Q: What is the target?

A: Excinuclease ABC subunit C from Algoriphagus, possibly just one domain of it. Every structure and binding effect described here is computed, not measured.

Q: The target sequence is: MPCYFYILYSTKLDKFYVGHTCEDLGERVRKHLTNHQGFTSKAKDWELVYFEEYNDKKEAFSRERQVKSWKSKKRIKELIESKS

The binder, a nanobody, starts as: QVQLVESGGGLVQAGGSLRLACIASGRTSDLLIMAWFRQAPGKEREFVAAINVILGTPYYGESVKGRFTISRDNAKNTVYLQMNRLKPEDTAVYFCAAMPARLLRLERPESYNFWGQGTQVTVSS

Computed backbone of the complex, before any changes:
């Protein structure tokens, strides 16, 4: 069962959200758009803009923590735009 | 890498319908957006439609909105363009395109990393 590192973007807030999941990625993103809890509740225009697939939850989680540690919108944009 | 192959083009009378398919192969697991563009003789490529292949969210160019429908079948790595109420102005070579991210502008050909060879659609009066 694949796991994912993923990035959402809100144009309204001009903010990124970074997460991981081992659930179906489409289902996970739909939950973000329909829930009134957590960090993504501040907007309803979150869009999936990037993801990476992993075989192991530890790898997806490690990637999430790495990208969060950048604390840099610029580096996140560069990651998204550099994907082949 | 990724290869895109279009099919379903041909000759159709005005008012008719046609369904294009684009089959993706190779390293398709990280694709996020697939799209259709078209190019008529003497014109630049025009954005037709795009779809987020993870979420199923469609996007349409203004000239085709309400007439064309983009859809996906992820089990077959295939995206379809259902073209209804065709007009002679829809005559063009239709190209499939794909990219792994959507932060770039969806309507810009420069945003897309992978392209098919195109399929001819001709709409006669």
């Amino acid at each position: 069962m694949p796991c994912y590192f993923y990035i959402l973007y809100s144009t309204k807030l001009d903010k990124f959200y970074v997460g991981h999941t081992c659930e179906d990625l489409g289902e996970r993103v739909r939950k973000h758009l329909t829930n009134h809890q957590g960090f993504t509740s501040k907007a309803k225009d979150w869009e999936l803009v990037y993801f990476e697939e992993y075989n192991d939850k530890k790898e997806a989680f490690s990637r999430e923590r790495q990208v969060k540690s950048w604390k840099s919108k610029k580096r996140i944009k560069e990651l998204i735009e550099s994907k082949s | 890498q990724v290869q895109l192959v279009e099919s379903g083009g041909g000759l159709v009378q005005a008012g008719g319908s046609l369904r294009l398919a684009c089959i993706a192969s190779g390293r398709t697991s990280d694709l996020l957006i697939m799209a259709w563009f078209r190019q008529a003789p003497g014109k630049e490529r025009e954005f037709v439609a795009a779809i987020n292949v993870i979420l199923g969210t469609p996007y349409y160019g203004e000239s085709v909105k309400g007439r064309f429908t983009i859809s996906r079948d992820n089990a077959k790595n295939t995206v379809y363009l259902q073209m209804n109420r065709l007009k002679p102005e829809d005559t063009a070579v239709y190209f499939c395109a794909a990219m792994p991210a959507r932060l770039l502008r969806l309507e810009r050909p420069e945003s897309y990393n992978f392209w098919g060879q195109g399929t001819q659609v001709t709409v006669s009066s």

Where does it sit?

A: Against a target strand around Leu48, Val49 and Phe51, nearby helices bearing Val29 and Ile80, and the tail at Lys83. Numbering is sequential along each chain, not an antibody scheme. Substitutions are always in the binder, and the parent is the best design so far.

Q: Leu32 in CDR1 packs against target Leu48, Val49 and Phe51, and Leu104 in CDR3 against target Glu81. Would p.Leu32Tyr + p.Leu104Lys tighten or loosen the grip?

A: Loosen it, the predictions say. The mutant finds no reliable placement. Tyrosine may crowd the hydrophobic patch, but either substitution could be responsible.

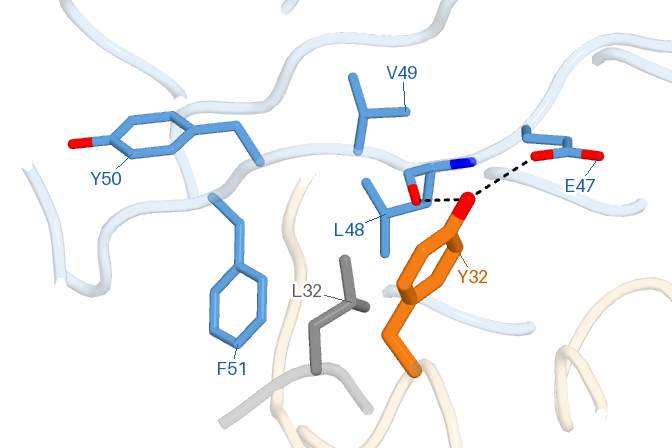
p.Leu32Tyr beside target Leu48, Val49 and Phe51, with the old side chain gray, the new one orange and target residues blue. Here and below, any dashes link polar atoms that lie close in one sampled model; the text goes by what most predictions agree on, which may be fewer bonds.

Q: Arg102 in CDR3 forms a salt bridge with target Glu47 and touches Val49. Which direction does affinity move with p.Arg102Trp?

A: Nowhere much, as modelled, so the parent stays. Trp102 lies against Glu47 and makes a backbone-to-backbone hydrogen bond with Val49, perhaps offsetting the lost salt bridge.

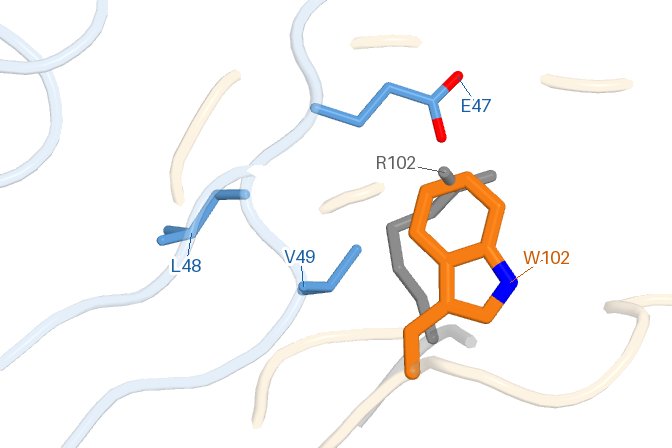
p.Arg102Trp with target Glu47, Leu48 and Val49.

Q: Neighbouring Leu103 rests on target Lys77 and Ile80. True or false: p.Arg102Trp + p.Leu103Lys would cost some binding.

A: False; predicted binding gains greatly, and this becomes the parent. Trp102 contacts target Glu47 and Val49, while Lys103 meets Glu81 and hydrogen-bonds to the Lys83 backbone. Binder Ala101 also gains target Tyr50 and Lys83. Since tryptophan alone changes little, lysine makes the difference, at least alongside it, probably because a long, positive side chain suits this polar edge.

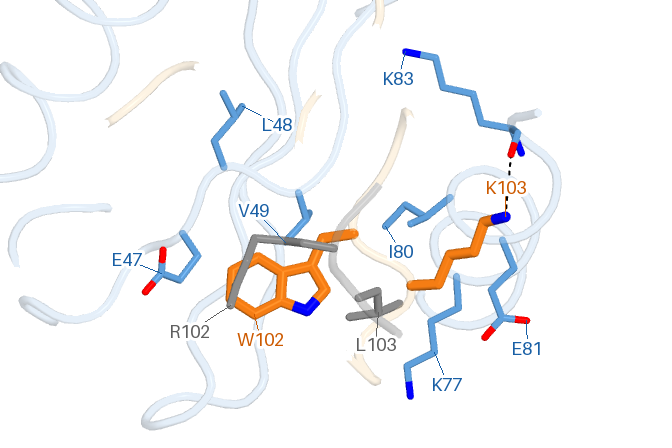
p.Arg102Trp + p.Leu103Lys with target Glu47, Val49, Glu81 and Lys83.

Q: Tyr59 in CDR2 hydrogen-bonds to target Glu47. Pro100 in CDR3 touches target Lys83 and Ser84, with a backbone hydrogen bond to Lys83. Would p.Tyr59Ser + p.Pro100Thr tighten or loosen the grip?

A: Loosen it sharply in the prediction, leaving no dependable pose. Serine may fall short of Glu47 and threonine may relax the loop; their effects cannot be separated.

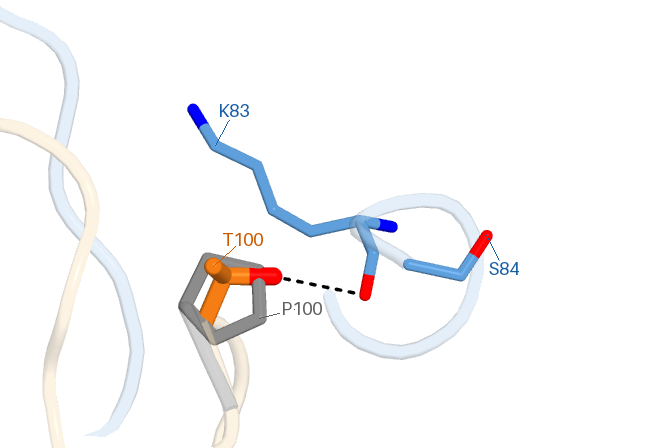
p.Pro100Thr with target Lys83 and Ser84.

Q: Leu55 in CDR2 contacts target Val29 and Leu48. With Leu32 on the hydrophobic patch and Tyr59 at Glu47, where does p.Leu32Tyr + p.Leu55Phe + p.Tyr59Trp move affinity?

A: Steeply downward, by prediction, with no settled pose. All three side chains grow, so crowding is plausible, though none can be singled out.

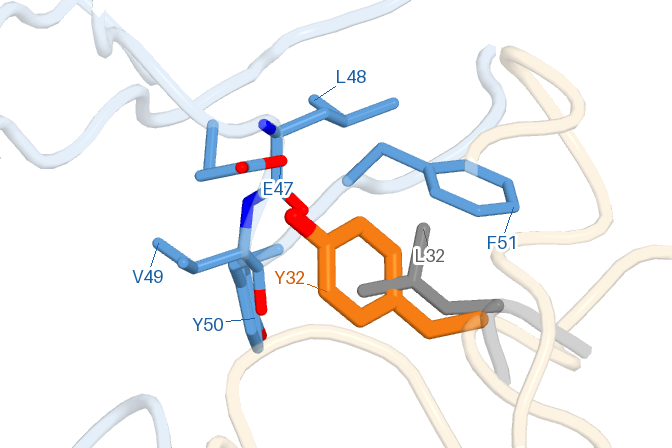
p.Leu32Tyr, overlaid on the parent's pose, with target Leu48, Val49 and Phe51.

Q: Pro100 lies against the target's tail. True or false: p.Pro100Phe would cost some binding.

A: False; binding is predicted to hold about level, and the parent is unchanged. Phe100 still covers target Lys83 and Ser84, without the backbone hydrogen bond. New bonds from binder Arg27 to the target's Ser84 backbone, and from the binder's Leu55 backbone to target Arg30, may compensate.

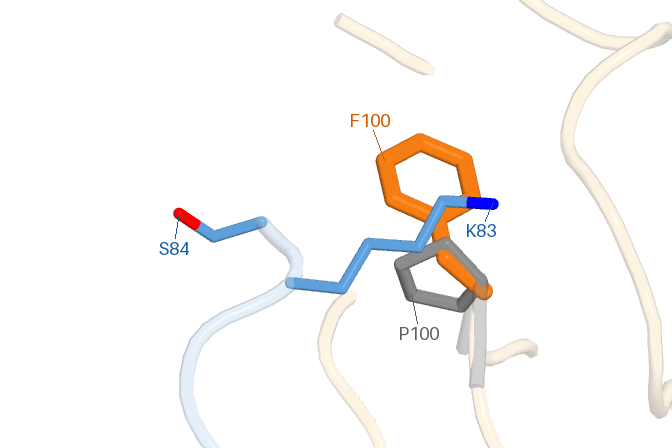
p.Pro100Phe with target Lys83 and Ser84.

Q: Would p.Leu55Tyr, at the contact with target Val29 and Leu48, tighten or loosen the grip?

A: Loosen it greatly, as computed. No convincing complex emerges, suggesting that this spot between helix and strand has little room for a rigid ring.

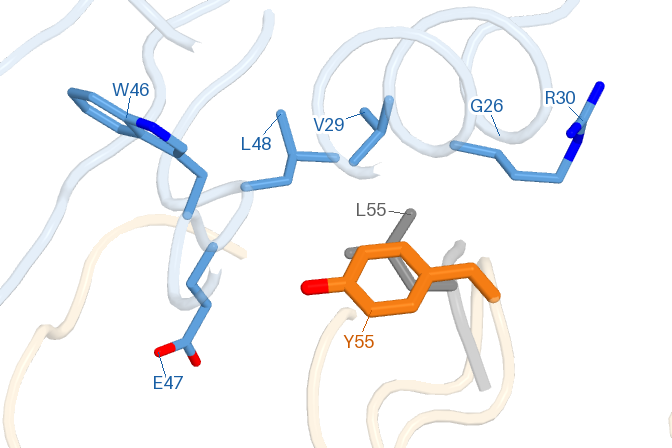
p.Leu55Tyr with target Val29, Arg30 and Leu48.

Q: Thr57 in CDR2 has no consistent target contact. Which way does affinity go with p.Thr57His?

A: Upward, in the prediction, making this the parent. His57 hydrogen-bonds to target Glu47, probably because its ring carries a donor farther out than threonine can.

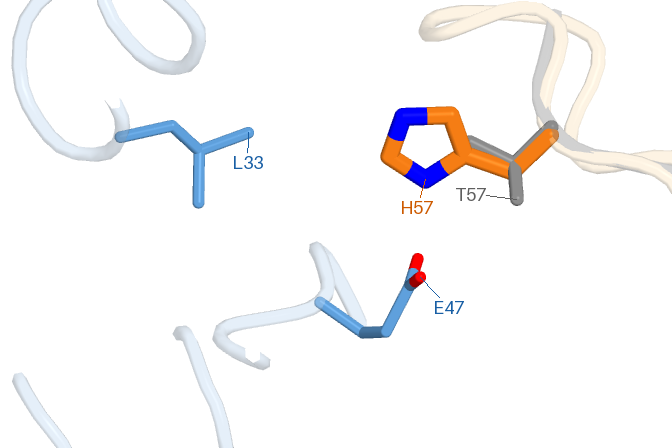
p.Thr57His with target Leu33 and Glu47.

Q: Ile54 in CDR2 nestles against target Leu25, Leu48 and Phe51. True or false: p.Ile54Pro would cost some binding.

A: True; much of the predicted binding is lost. Pro54 keeps Leu48 and Phe51 but misses Leu25, so in this loop it seems to fill the hydrophobic site less well.

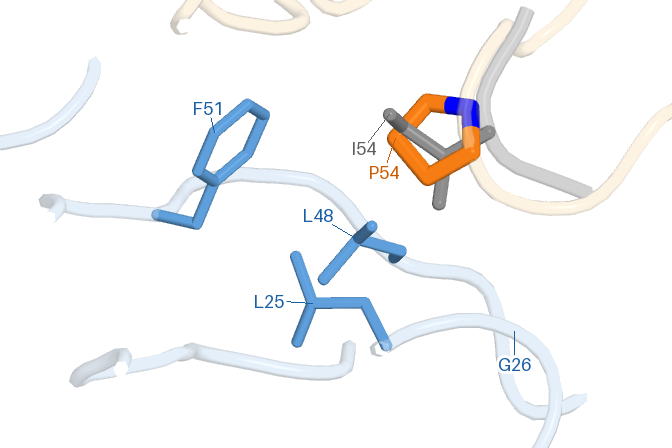
p.Ile54Pro with target Leu25, Leu48 and Phe51.

Q: Leu32 covers target Leu48, Val49 and Phe51. Would p.Leu32Ala tighten or loosen the grip?

A: It is expected to loosen it severely, and no trustworthy pose remains. A methyl group probably leaves unfilled the space that leucine buries.

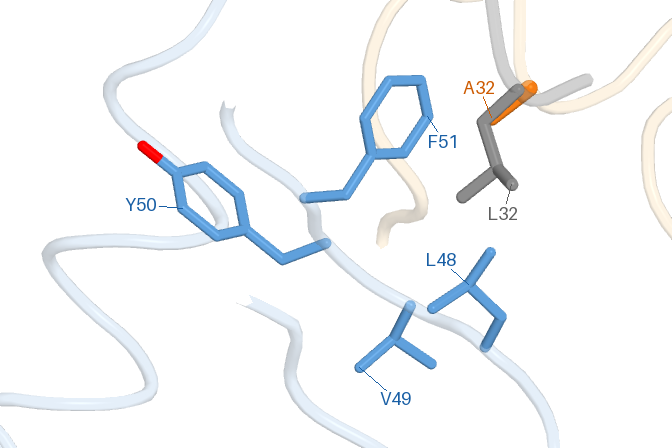
p.Leu32Ala with target Leu48, Val49 and Phe51.

Q: His57 and Tyr59 both hydrogen-bond to target Glu47. Which direction does affinity move with p.His57Tyr + p.Tyr59Asn?

A: Far downward, as modelled, and the placement becomes uncertain. Both newcomers can donate hydrogen bonds, but their different lengths may not suit Glu47. Either could be at fault.

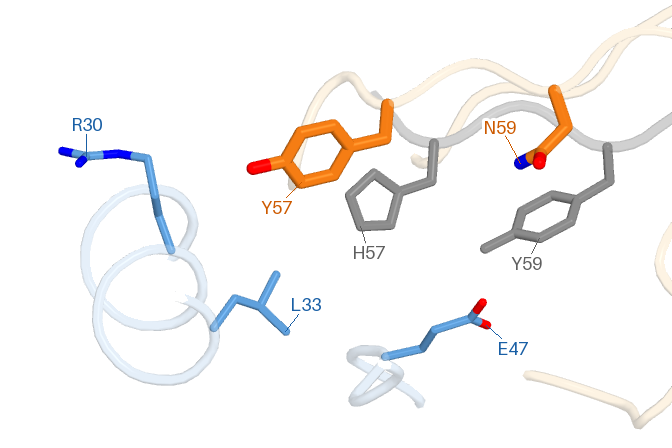
p.His57Tyr + p.Tyr59Asn with target Arg30, Leu33 and Glu47.

Q: Leu31 in CDR1 only grazes target Phe51. True or false: p.Leu31Glu would cost some binding.

A: True, and the predicted loss is large. Glu31 still just brushes Phe51, and binder Arg72 is no longer near target Arg30, which should if anything ease repulsion. The contacts do not explain this result.

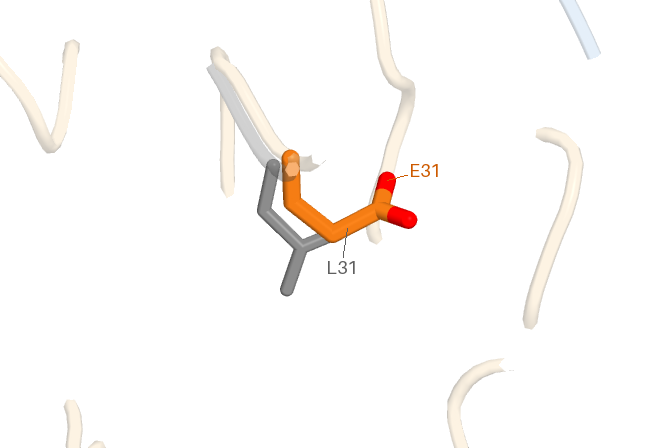
p.Leu31Glu, with no target residue near enough to draw.

Q: Would p.Pro100Ala, where proline meets target Lys83 and Ser84, tighten or loosen the grip?

A: Loosen it markedly, by prediction. Ala100 touches Lys83 but loses Ser84 and the backbone hydrogen bond. Phenylalanine manages without that bond, so reduced coverage of the tail is the likelier cause.

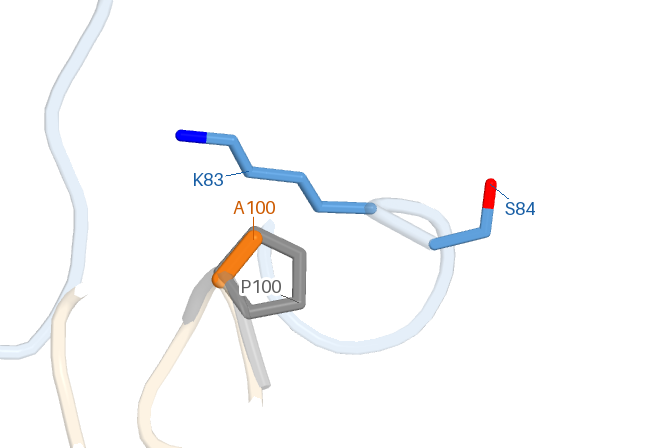
p.Pro100Ala with target Lys83 and Ser84.

Q: Leu55 touches target Val29 and Leu48, Tyr59 bonds to Glu47, and Lys103 meets Glu81 and the Lys83 backbone. Where does p.Leu55Arg + p.Tyr59Asn + p.Lys103Tyr move affinity?

A: The computed affinity falls a long way, with no credible pose. Arginine brings charge to a hydrophobic spot near target Arg30, while the other substitutions disturb polar contacts. Any of them could contribute.

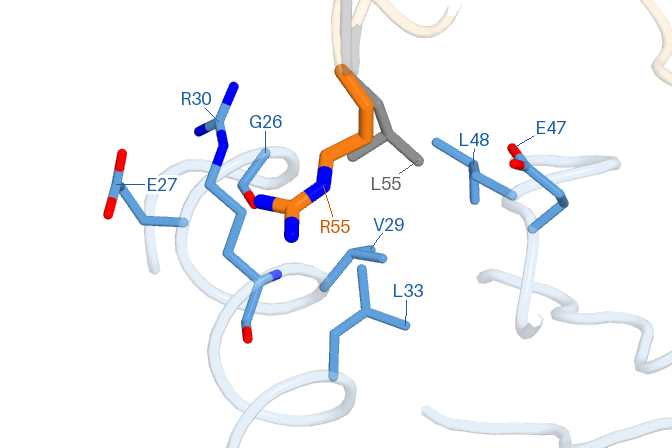
p.Leu55Arg, overlaid on the parent's pose, with target Val29, Arg30 and Leu48.

Q: In the current parent, Leu104 has no lasting target contact. True or false: p.Leu104Ser would cost some binding.

A: False; it gains predicted binding and becomes the parent. Ser104 merely skims target Glu81, so contacts explain little. A small polar residue may suit this edge better than an unpartnered hydrophobic one.

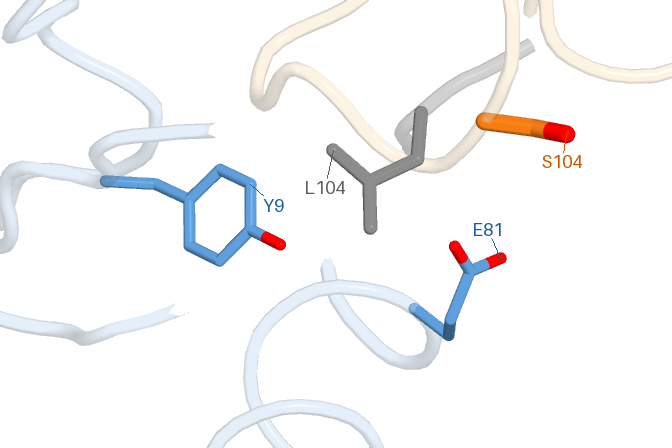
p.Leu104Ser with target Tyr9 and Glu81.

Q: Ile54 contacts target Leu25, Leu48 and Phe51, Leu55 contacts Val29 and Leu48, and Pro58, also in CDR2, has no regular partner. Would p.Ile54Pro + p.Leu55Thr + p.Pro58Thr tighten or loosen the grip?

A: Tighten it, the predictions say, and all three are kept. Pro54 now reaches Leu25 as well as Leu48 and Phe51, Thr55 preserves leucine's contacts, and Thr58 remains unengaged. Binder Lys103 trades target Lys83 for Ile80. The accompanying changes may let the loop seat a proline that fares poorly alone, but no single substitution can be credited.

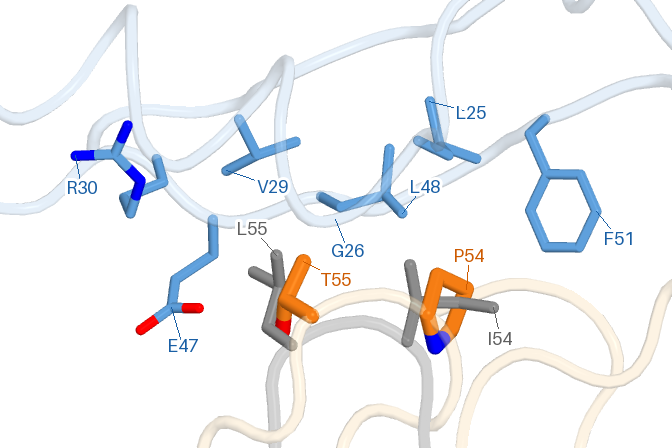
p.Ile54Pro + p.Leu55Thr with target Leu25, Val29, Leu48 and Phe51.

Q: Which design is best overall?

A: That last mutant, predicted to bind far better than the start, with a confidently modelled interface. It carries p.Ile54Pro + p.Leu55Thr + p.Thr57His + p.Pro58Thr + p.Arg102Trp + p.Leu103Lys + p.Leu104Ser.

Its sequence is: QVQLVESGGGLVQAGGSLRLACIASGRTSDLLIMAWFRQAPGKEREFVAAINVPTGHTYYGESVKGRFTISRDNAKNTVYLQMNRLKPEDTAVYFCAAMPAWKSRLERPESYNFWGQGTQVTVSS

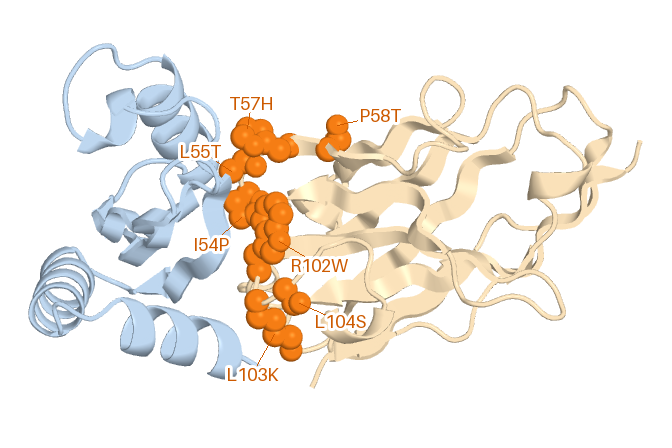
The whole final complex, with the target pale blue, the binder pale orange and side chains that differ from the start as orange spheres.

Q: What does this target want from a binder?

A: The predictions favor close hydrophobic packing surrounded by polar contacts. Target Leu25, Val29, Leu48, Val49 and Phe51 are covered by leucine at binder position 32 and nonaromatic side chains at 54 and 55: isoleucine and leucine, or better, proline and threonine together with Thr58. Target Glu47 takes hydrogen bonds from binder His57 and Tyr59.

In CDR3, they favor Trp102 along the target strand, paired with Lys103 near target Ile80 and Glu81, and a small polar residue at 104. Position 100 needs to cover the target's tail, as proline or phenylalanine does, while binder Asp30 keeps its salt bridge to target Lys83.

They disfavor alanine at binder positions 32 or 100, tyrosine at 55, glutamate at 31 and proline at 54 on its own. Tyrosine at 32 and replacements for Tyr59 also warrant caution, although they appear only in combinations.